User: What chemical problem does this site pose? The target is a DUF2442 domain-containing protein from Verrucomicrobiae, and the binder is a nanobody.
Target sequence: MSTLIDKPKSASYSEGYVSIVMESGTDHRFPADQNPRLARGTDRQRKNIVISPFGVHWPDLDEDLSIAGIVRGDFGQFQKPNP
Starting binder sequence: QVQLQESGGGLVQAGGSLRLSCAASGSGVKIYDMGWYRQAPGKEREFVAGIFRRGVTVYADSVKGRFTISRDNDTVYLQMNSLKPEDTAVYYCAAYGRIGDESTRLLEYWGQGTQVTVSS

This is the structural model for those sequences.
Amino acid sequence: MSTLIDKPKSASYSEGYVSIVMESGTDHRFPADQNPRLARGTDRQRKNIVISPFGVHWPDLDEDLSIAGIVRGDFGQFQKPNP
Amino acid sequence: QVQLQESGGGLVQAGGSLRLSCAASGSGVKIYDMGWYRQAPGKEREFVAGIFRRGVTVYADSVKGRFTISRDNDTVYLQMNSLKPEDTAVYYCAAYGRIGDESTRLLEYWGQGTQVTVSS
């Protein structure tokens, strides 16, 4: 447990957007189609999200994004798709 | 059930290096994230570094450029270079995982900690 990292409270996908609500109350939102792995998935795969204190994971798409990256505007938009 | 075993702590002079290791063992758990936290006397435990299964890394600002986290399956390493007295702390390995597909929040597992002491 760490009190020095604002942790995600929840993460969801709806209508083309990923939304992450932080325990602090701040939220982050980005279009899934900016991330090549999310863009190639189905809606069901994009909705299957698992969170940790510093990461957001899509097990069906083998994608991981860091909370720190999302905060600075990195939503995986420069990554190559997983073949 | 996951068990985490840290090793590699010790006493080192300022400017020196140490390499910490932590092996996760257990059955039926898929480990997504591993990382290191530390706690100095009288302070709250703080995040040091984390690493995902695919190798993406995250560092606290206080250790960037000096510490390197790496991972081989369910074993995580922390290479600590250019150590300073303020790095003195108990370092804890953490792992985040789940059994099956039923949880959207990863379970949290901790090691017992290893002492790192940096003398001036």
């Amino acid at each position: 447990m760490s009190t020095l990292i604002d942790k995600p409270k929840s993460a969801s996908y709806s209508e083309g957007y990923v939304s992450i609500v932080m325990e602090s109350g701040t939220d982050h939102r980005f279009p899934a189609d900016q991330n090549p792995r999310l863009a190639r998935g189905t809606d069901r795969q994009r909705k299957n999200i698992v969170i940790s204190p510093f990461g957001v994971h899509w097990p069906d798409l083998d994608e991981d994004l860091s909370i720190a990256g999302i905060v600075r505007g990195d939503f995986g938009q420069f990554q190559k798709p997983n073949p | 059930q996951v068990q985490l075993q840290e090793s590699g702590g010790g006493l080192v002079q300022a400017g020196g290096s140490l390499r910490l290791s932590c092996a996760a063992s257990g059955s039926g758990v898929k480990i997504y994230d591993m990382g290191w936290y530390r706690q100095a006397p009288g302070k709250e435990r703080e995040f040091v570094a984390g690493i995902f299964r695919r190798g993406v890394t995250v560092y606290a600002d206080s250790v960037k450029g000096r510490f390197t986290i790496s991972r081989d399956n369910d074993t995580v390493y922390l290479q600590m270079n250019s150590l300073k007295p303020e790095d003195t702390a108990v370092y804890y390995c953490a792992a985040y995982g789940r059994i099956g597909d039923e949880s959207t929040r990863l379970l949290e597992y901790w090691g017992q900690g290893t002492q790192v002491t940096v003398s001036s």

Expert: It asks one surface to do two jobs. The target offers greasy and aromatic residues (Ile5, Val50, Ile51, Pro53, Phe54, Pro59) beside polar Ser52 and His57 and an acidic run, Asp62, Glu63 and Asp64. A binder must cover the first group without leaving the others unanswered. Everything here, structures and binding effects alike, comes from a structure prediction model's view of the interface, not from experiment. Residues are numbered sequentially along each chain.

User: The starting design is the current lead, then. When you have a moment, I would like to know how the p.Asp33Ser variant, in CDR1, compares with it in affinity for the target.

Expert: It is predicted to fall short of the current lead, which stays. Asp33 hydrogen-bonds to the target's Ser52 and His57 and rests against its Phe54. Ser33 can't be placed with confidence, so its own contacts are unreadable. Serine is shorter and uncharged, which probably makes it a poorer partner for these polar groups.

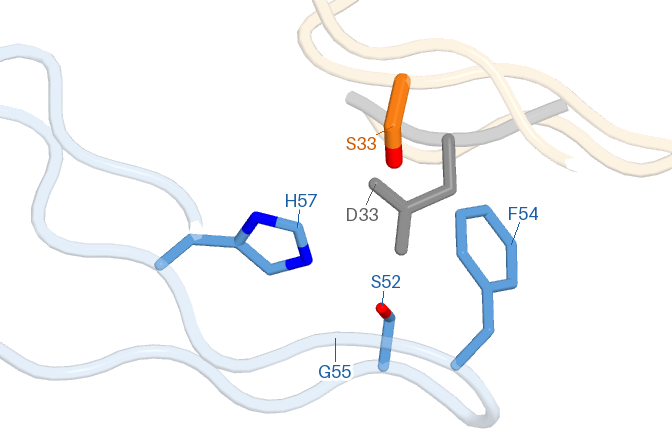
p.Asp33Ser in close-up, with the old side chain gray, the new one orange and the target's Ser52, Phe54, Gly55 and His57 blue. These views use one predicted model apiece and draw its polar contacts as dashes; the text counts only contacts that most of the models share.

User: Is binding to the target enhanced by the p.Ile51Val variant, in CDR2?

Expert: No, the model expects it to be essentially unaltered, so the lead stays. Ile51 only grazes the target's Phe54, and Val51 does the same. The two side chains are both greasy and differ little in size, which likely explains the small effect.

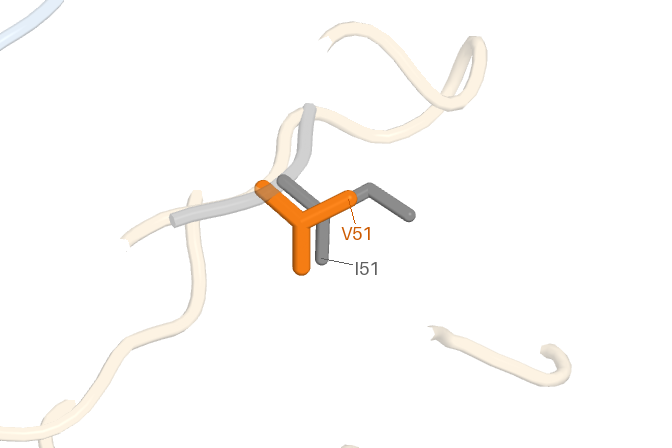
p.Ile51Val in close-up, with no target residue close enough to be drawn.

User: Does combining p.Val29Phe and p.Met34Leu, both in CDR1, compromise recognition of the target?

Expert: No, predicted recognition is about the same, and the lead is unchanged. Residue 29 has no lasting contact with the target as either valine or phenylalanine. Residue 34 lightly meets the target's Phe54 before and after. With so little contact at stake, a small effect is unsurprising.

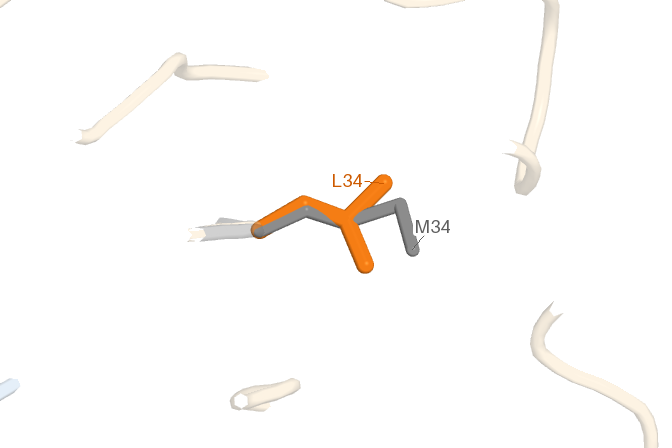
p.Met34Leu in close-up, with no target residue close enough to be drawn.

User: I am working through a panel of designs and would really appreciate your view: does pairing p.Tyr32Leu in CDR1 with p.Phe52Trp in CDR2 make the binder stick better?

Expert: No, it is predicted to make binding far worse, and the lead stays. Tyr32 lies against the target's His57 and Pro59, while Phe52 covers Phe54, Gly55, His57, Asp64, Leu65 and Ser66. Neither replacement is placed confidently. Leucine gives up an aromatic ring and tryptophan adds bulk, so either could be at fault; this round can't separate them.

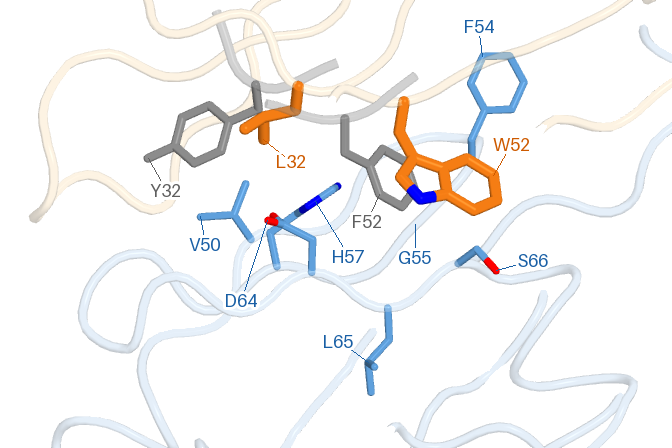
p.Tyr32Leu and p.Phe52Trp in close-up, with target residues including Phe54, His57, Asp64 and Leu65.

User: How does the variant with p.Met34Leu and p.Ser103Ala, the latter in CDR3, compare with the current lead in affinity?

Expert: It is predicted to outperform it, and becomes the current lead. The direct contacts hardly move: residue 34 still skims the target's Phe54, and residue 103 its Val50. Elsewhere, Asp33 now also packs against His57. Alanine is less polar than serine, which may suit a spot near Val50, but the two changes came together and the contacts don't settle which one matters.

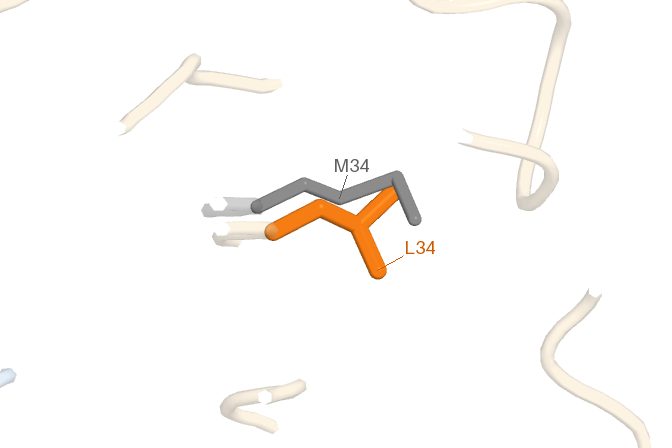
p.Met34Leu in close-up, with no target residue close enough to be drawn.

User: Is binding enhanced by p.Arg53Phe, in CDR2?

Expert: No, it is predicted to be diminished, so the lead stays. Arg53 had no lasting contact, whereas Phe53 does lean on the target's Asp64. Yet Asp33 loses its packing on His57, Arg54 its salt bridge with Glu63, and Tyr96 its contact with Ser52. Phenylalanine also has no charge to offer an acidic neighbour, a likely part of the cost.

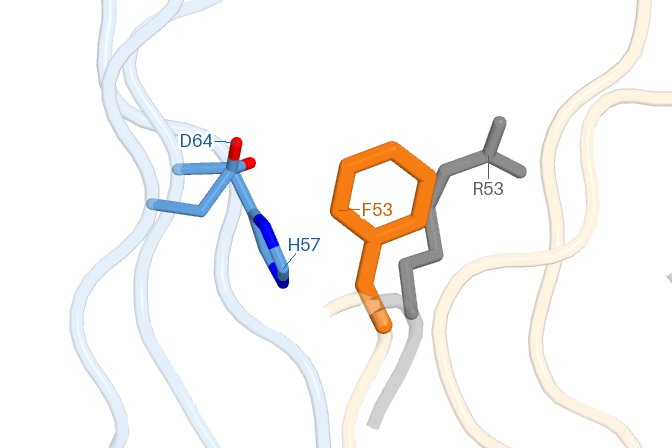
p.Arg53Phe in close-up, the earlier binder laid onto the new pose, with the target's His57 and Asp64.

User: Does p.Arg53Phe together with p.Arg98Leu, in CDR3, compromise recognition?

Expert: Yes, recognition is predicted to be badly compromised, and the lead stays. Phe53 now makes only slight contact with the target's Asp62 and Asp64. Arg98 had packed on Val50; Leu98 merely brushes Pro59. Arg54 also lets go of Asp62, and Arg105 loses its hydrogen bond to the backbone of Lys9. Two positive charges are gone beside an acidic surface, which may contribute, though the pair can't say how much each change costs.

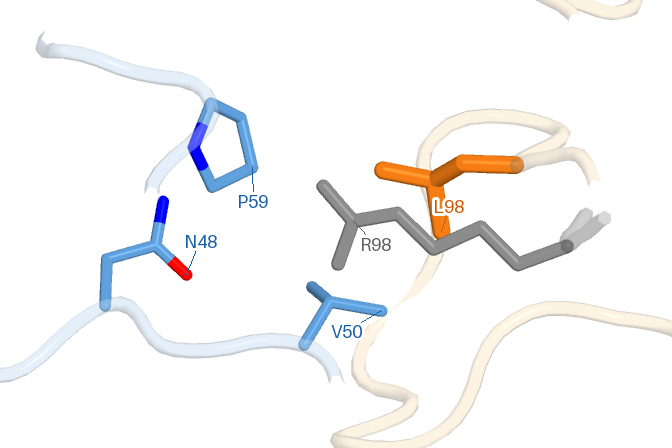
p.Arg98Leu in close-up, with the target's Asn48, Val50 and Pro59.

User: Does p.Asp33Thr with p.Ile51Trp make the binder stick better?

Expert: No, the prediction is far worse binding, so the lead stays. Asp33 holds Ser52 and His57 by hydrogen bonds and packs on Phe54 and His57; Ile51 scarcely meets Phe54. Neither new side chain is placed confidently. Threonine lacks aspartate's charge and tryptophan is much larger than isoleucine, so both are plausible causes.

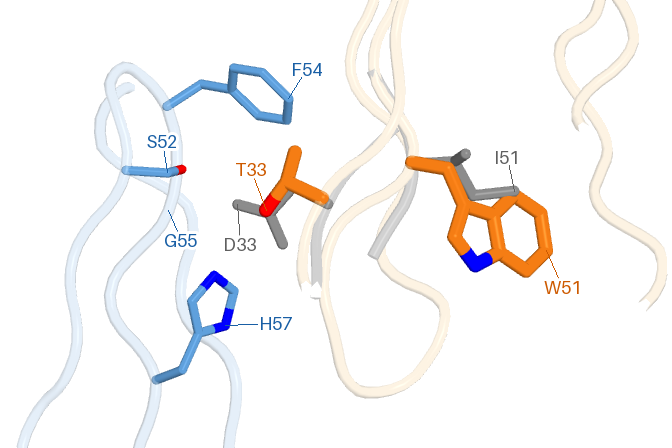
p.Asp33Thr and p.Ile51Trp in close-up, the variant laid onto the earlier design's pose, with the target's Ser52, Phe54, Gly55 and His57.

User: How does the variant carrying p.Phe52Leu and p.Arg98Leu compare with the current lead?

Expert: It is predicted to outperform it, and becomes the current lead. Leu52 keeps every target neighbour that Phe52 had, from Phe54 to Ser66. Leu98 touches Val50 and Pro59 only lightly. Meanwhile Arg53 gains a salt bridge with Asp62 and a hydrogen bond from its backbone to Asp64, while Arg54 gives up its contacts with Asp62. Opposite charges meeting at Arg53 may well help, but credit can't be divided between the two changes.

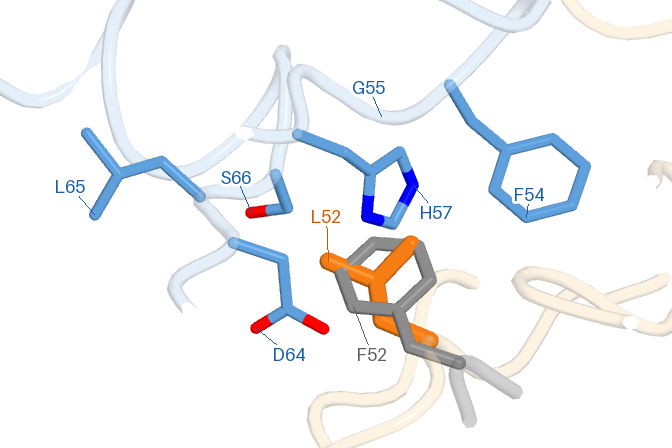
p.Phe52Leu in close-up, with target residues including Phe54, His57, Asp64 and Leu65.

User: Is binding enhanced by p.Asp33Tyr plus p.Arg105Gly, in CDR3?

Expert: No, it is predicted to be strongly diminished, and the lead stays. Asp33 serves Ser52, His57 and Phe54 as before, and Arg105 hydrogen-bonds to the backbone of Lys9 while packing on the target's Ile51. Neither replacement has a confident placement. Tyrosine is bulkier and uncharged, and glycine has no side chain to reach with, so either loss could matter.

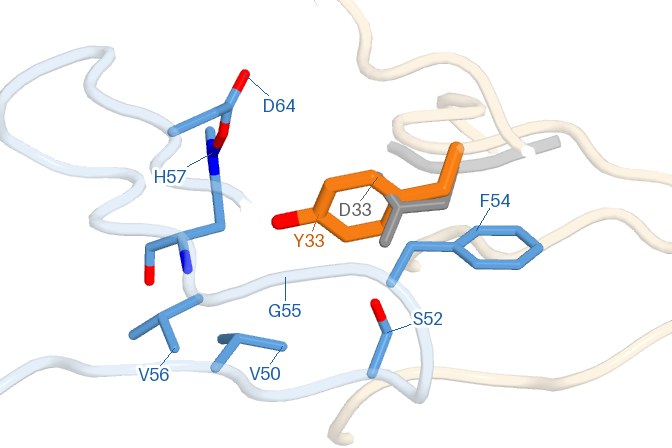
p.Asp33Tyr in close-up, with target residues including Ser52, Phe54 and His57.

User: Does p.Val56Ala, in CDR2, compromise recognition?

Expert: No, recognition is predicted to improve, and this variant becomes the current lead. It is a single change, so the gain belongs to it. Residue 56 grazes the target's Ser66 either way. Around it, Tyr37 gains packing on Phe54, Arg54 on the target's Arg37, and Val58 on Ile67, while Leu52 loses Leu65 and Leu106 loses Ile51. The smaller side chain may let its neighbours settle differently, but the contacts don't prove that.

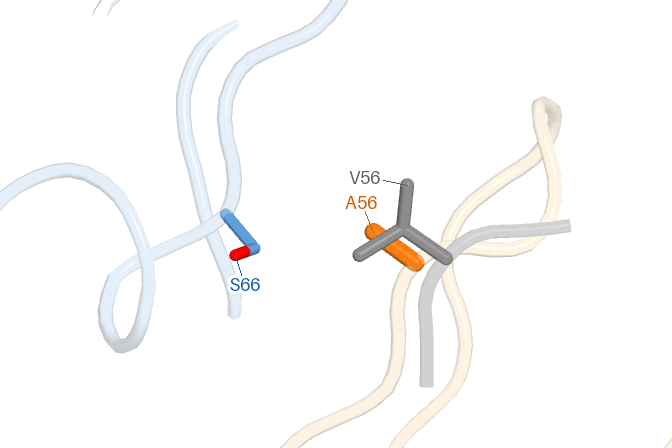
p.Val56Ala in close-up, with the target's Ser66.

User: Does p.Tyr32Thr with p.Arg105Phe make the binder stick better?

Expert: No, it is predicted to make binding far worse, so the lead stays. Tyr32 had packed on His57, which Thr32 only just meets. Arg105's hydrogen bond to the backbone of Lys9 and its packing on Ile51 both vanish, as Phe105 finds no lasting partner. Arg54 gains a hydrogen bond to Gln79 and Leu98 packs on Pro59, evidently without making up the difference. Phenylalanine's side chain can't hydrogen-bond as arginine's does, a probable factor.

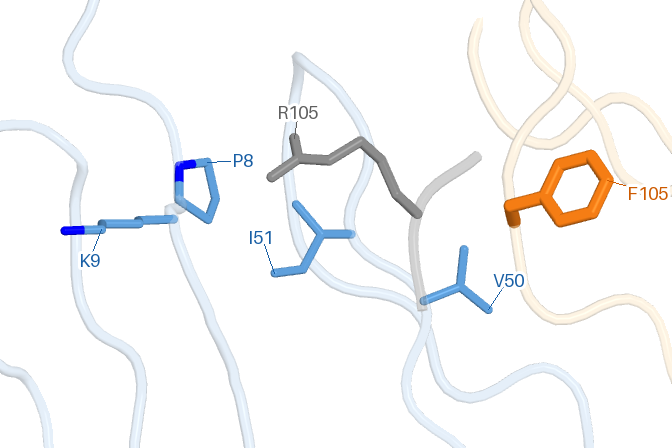
p.Arg105Phe in close-up, with the target's Pro8, Lys9, Val50 and Ile51.

User: How does p.Gly50Lys, in CDR2, with p.Tyr96Arg, in CDR3, compare with the current lead?

Expert: It is predicted to fall far short, and the lead stays. Gly50 sits just within reach of Phe54, and Tyr96 packs on Ser52, Pro53 and Phe54. Neither new side chain is placed confidently. Both bring positive charge to a largely greasy patch, which probably suits it badly.

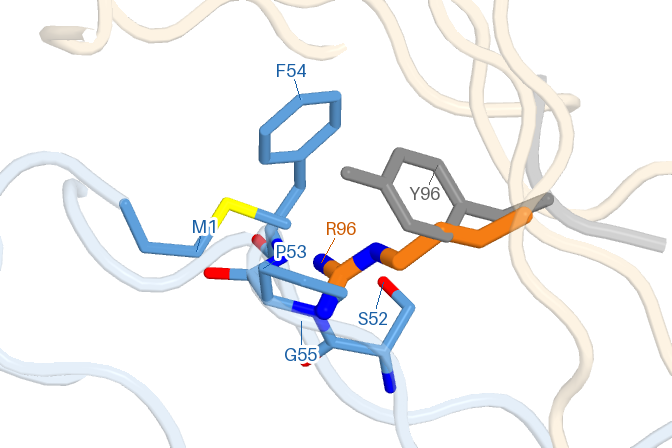
p.Tyr96Arg in close-up, the variant laid onto the earlier design's pose, with target residues including Ser52, Pro53 and Phe54.

User: Is binding enhanced by p.Val58Ala, in CDR2, with p.Tyr96Gly?

Expert: No, it is predicted to be greatly diminished, leaving the lead in place. Val58 trades its packing on Ile67 for a faint touch on Phe54, and Gly96 keeps no lasting contact at all. Leu52 and Leu106 pick up some new packing, but Asp33 loses His57 and Tyr37 loses Phe54. Removing the tyrosine's whole side chain is a likely cause, though this pair doesn't isolate it.

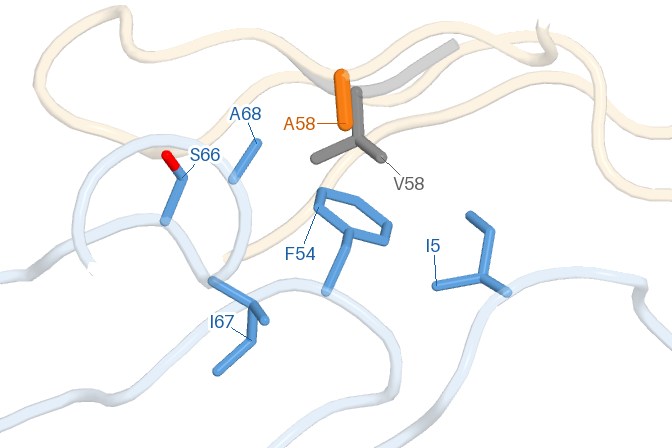
p.Val58Ala in close-up, with target residues including Phe54, Ser66 and Ile67.

User: Does p.Tyr96Val on its own compromise recognition?

Expert: Yes, it is predicted to be severely compromised, and the lead stays. Val96 still packs on Pro53 but drops Ser52 and Phe54. Thr104 also loses its backbone pairing with the target's Ile51. Asp33 gains a hydrogen bond to the backbone of Phe54, evidently too little to compensate. Valine is greasy but small and not aromatic, so the ring itself seems to matter.

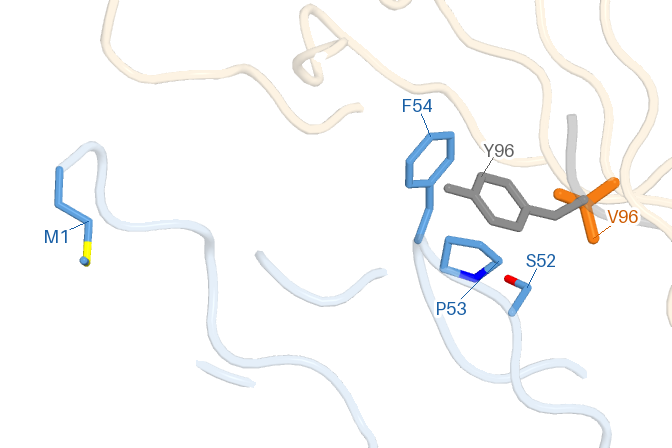
p.Tyr96Val in close-up, with the target's Met1, Ser52, Pro53 and Phe54.

User: Does p.Gly50Asp with p.Ala103Asp make the binder stick better?

Expert: No, the model expects far worse binding, and the lead stays. Asp50 does pack on Phe54, but Asp103 loses the light contact that Ala103 had with Ile49 and Val50. Asp33 lets go of Phe54 and His57, and Tyr96 of Ser52. Negative charge beside greasy residues is a plausible problem at both positions, which this round can't tell apart.

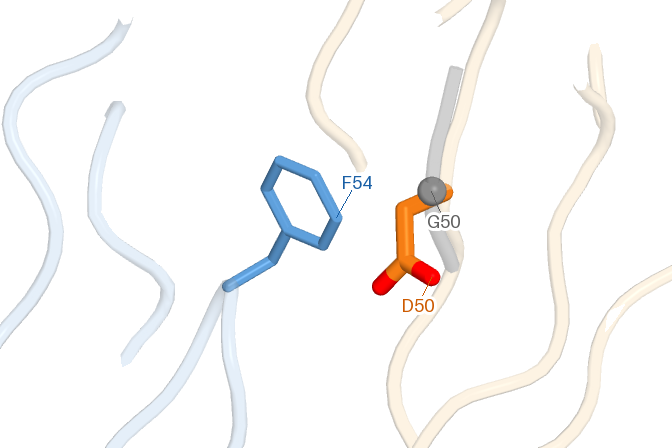
p.Gly50Asp in close-up, with the target's Phe54.

User: Which design finishes as the overall best?

Expert: The p.Val56Ala variant, which also carries p.Met34Leu, p.Phe52Leu, p.Arg98Leu and p.Ser103Ala. It is predicted to bind far better than the starting design.
Final binder sequence: QVQLQESGGGLVQAGGSLRLSCAASGSGVKIYDLGWYRQAPGKEREFVAGILRRGATVYADSVKGRFTISRDNDTVYLQMNSLKPEDTAVYYCAAYGLIGDEATRLLEYWGQGTQVTVSS

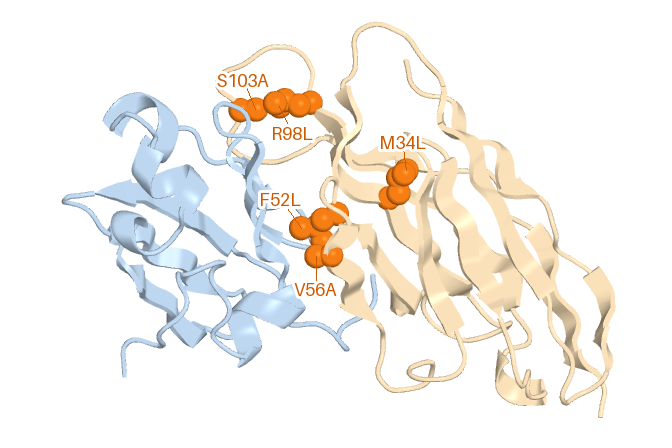
The whole final complex, target pale blue and binder pale orange, with the side chains that differ from the start as orange spheres.

User: So what does this target want from a binder?

Expert: The predictions favor an aromatic side chain at 96, against Ser52, Pro53 and Phe54; valine alone there is costly, and arginine and glycine fail in pairs. They favor an acid at 33 for Ser52 and His57: serine alone is worse, and threonine and tyrosine do badly in company. Tyr32 and Arg105 look worth keeping too, for His57 and the backbone of Lys9, though they were only ever changed alongside something else.

Position 52 wants a greasy side chain, with leucine looking workable and tryptophan doubtful. Near the acidic run, keep arginine at 53 and 54; phenylalanine at 53 is unfavorable even alone, while 54 was never varied. Alanine at 56 helps by itself. Leucine at 98 appears in both a better and a far worse pair, so its worth depends on its company or remains hidden. Avoid charge at 50, and probably at 103, where alanine sits in the best design. Light-contact positions such as 51 tolerate a small greasy swap, but that is no license for bulk.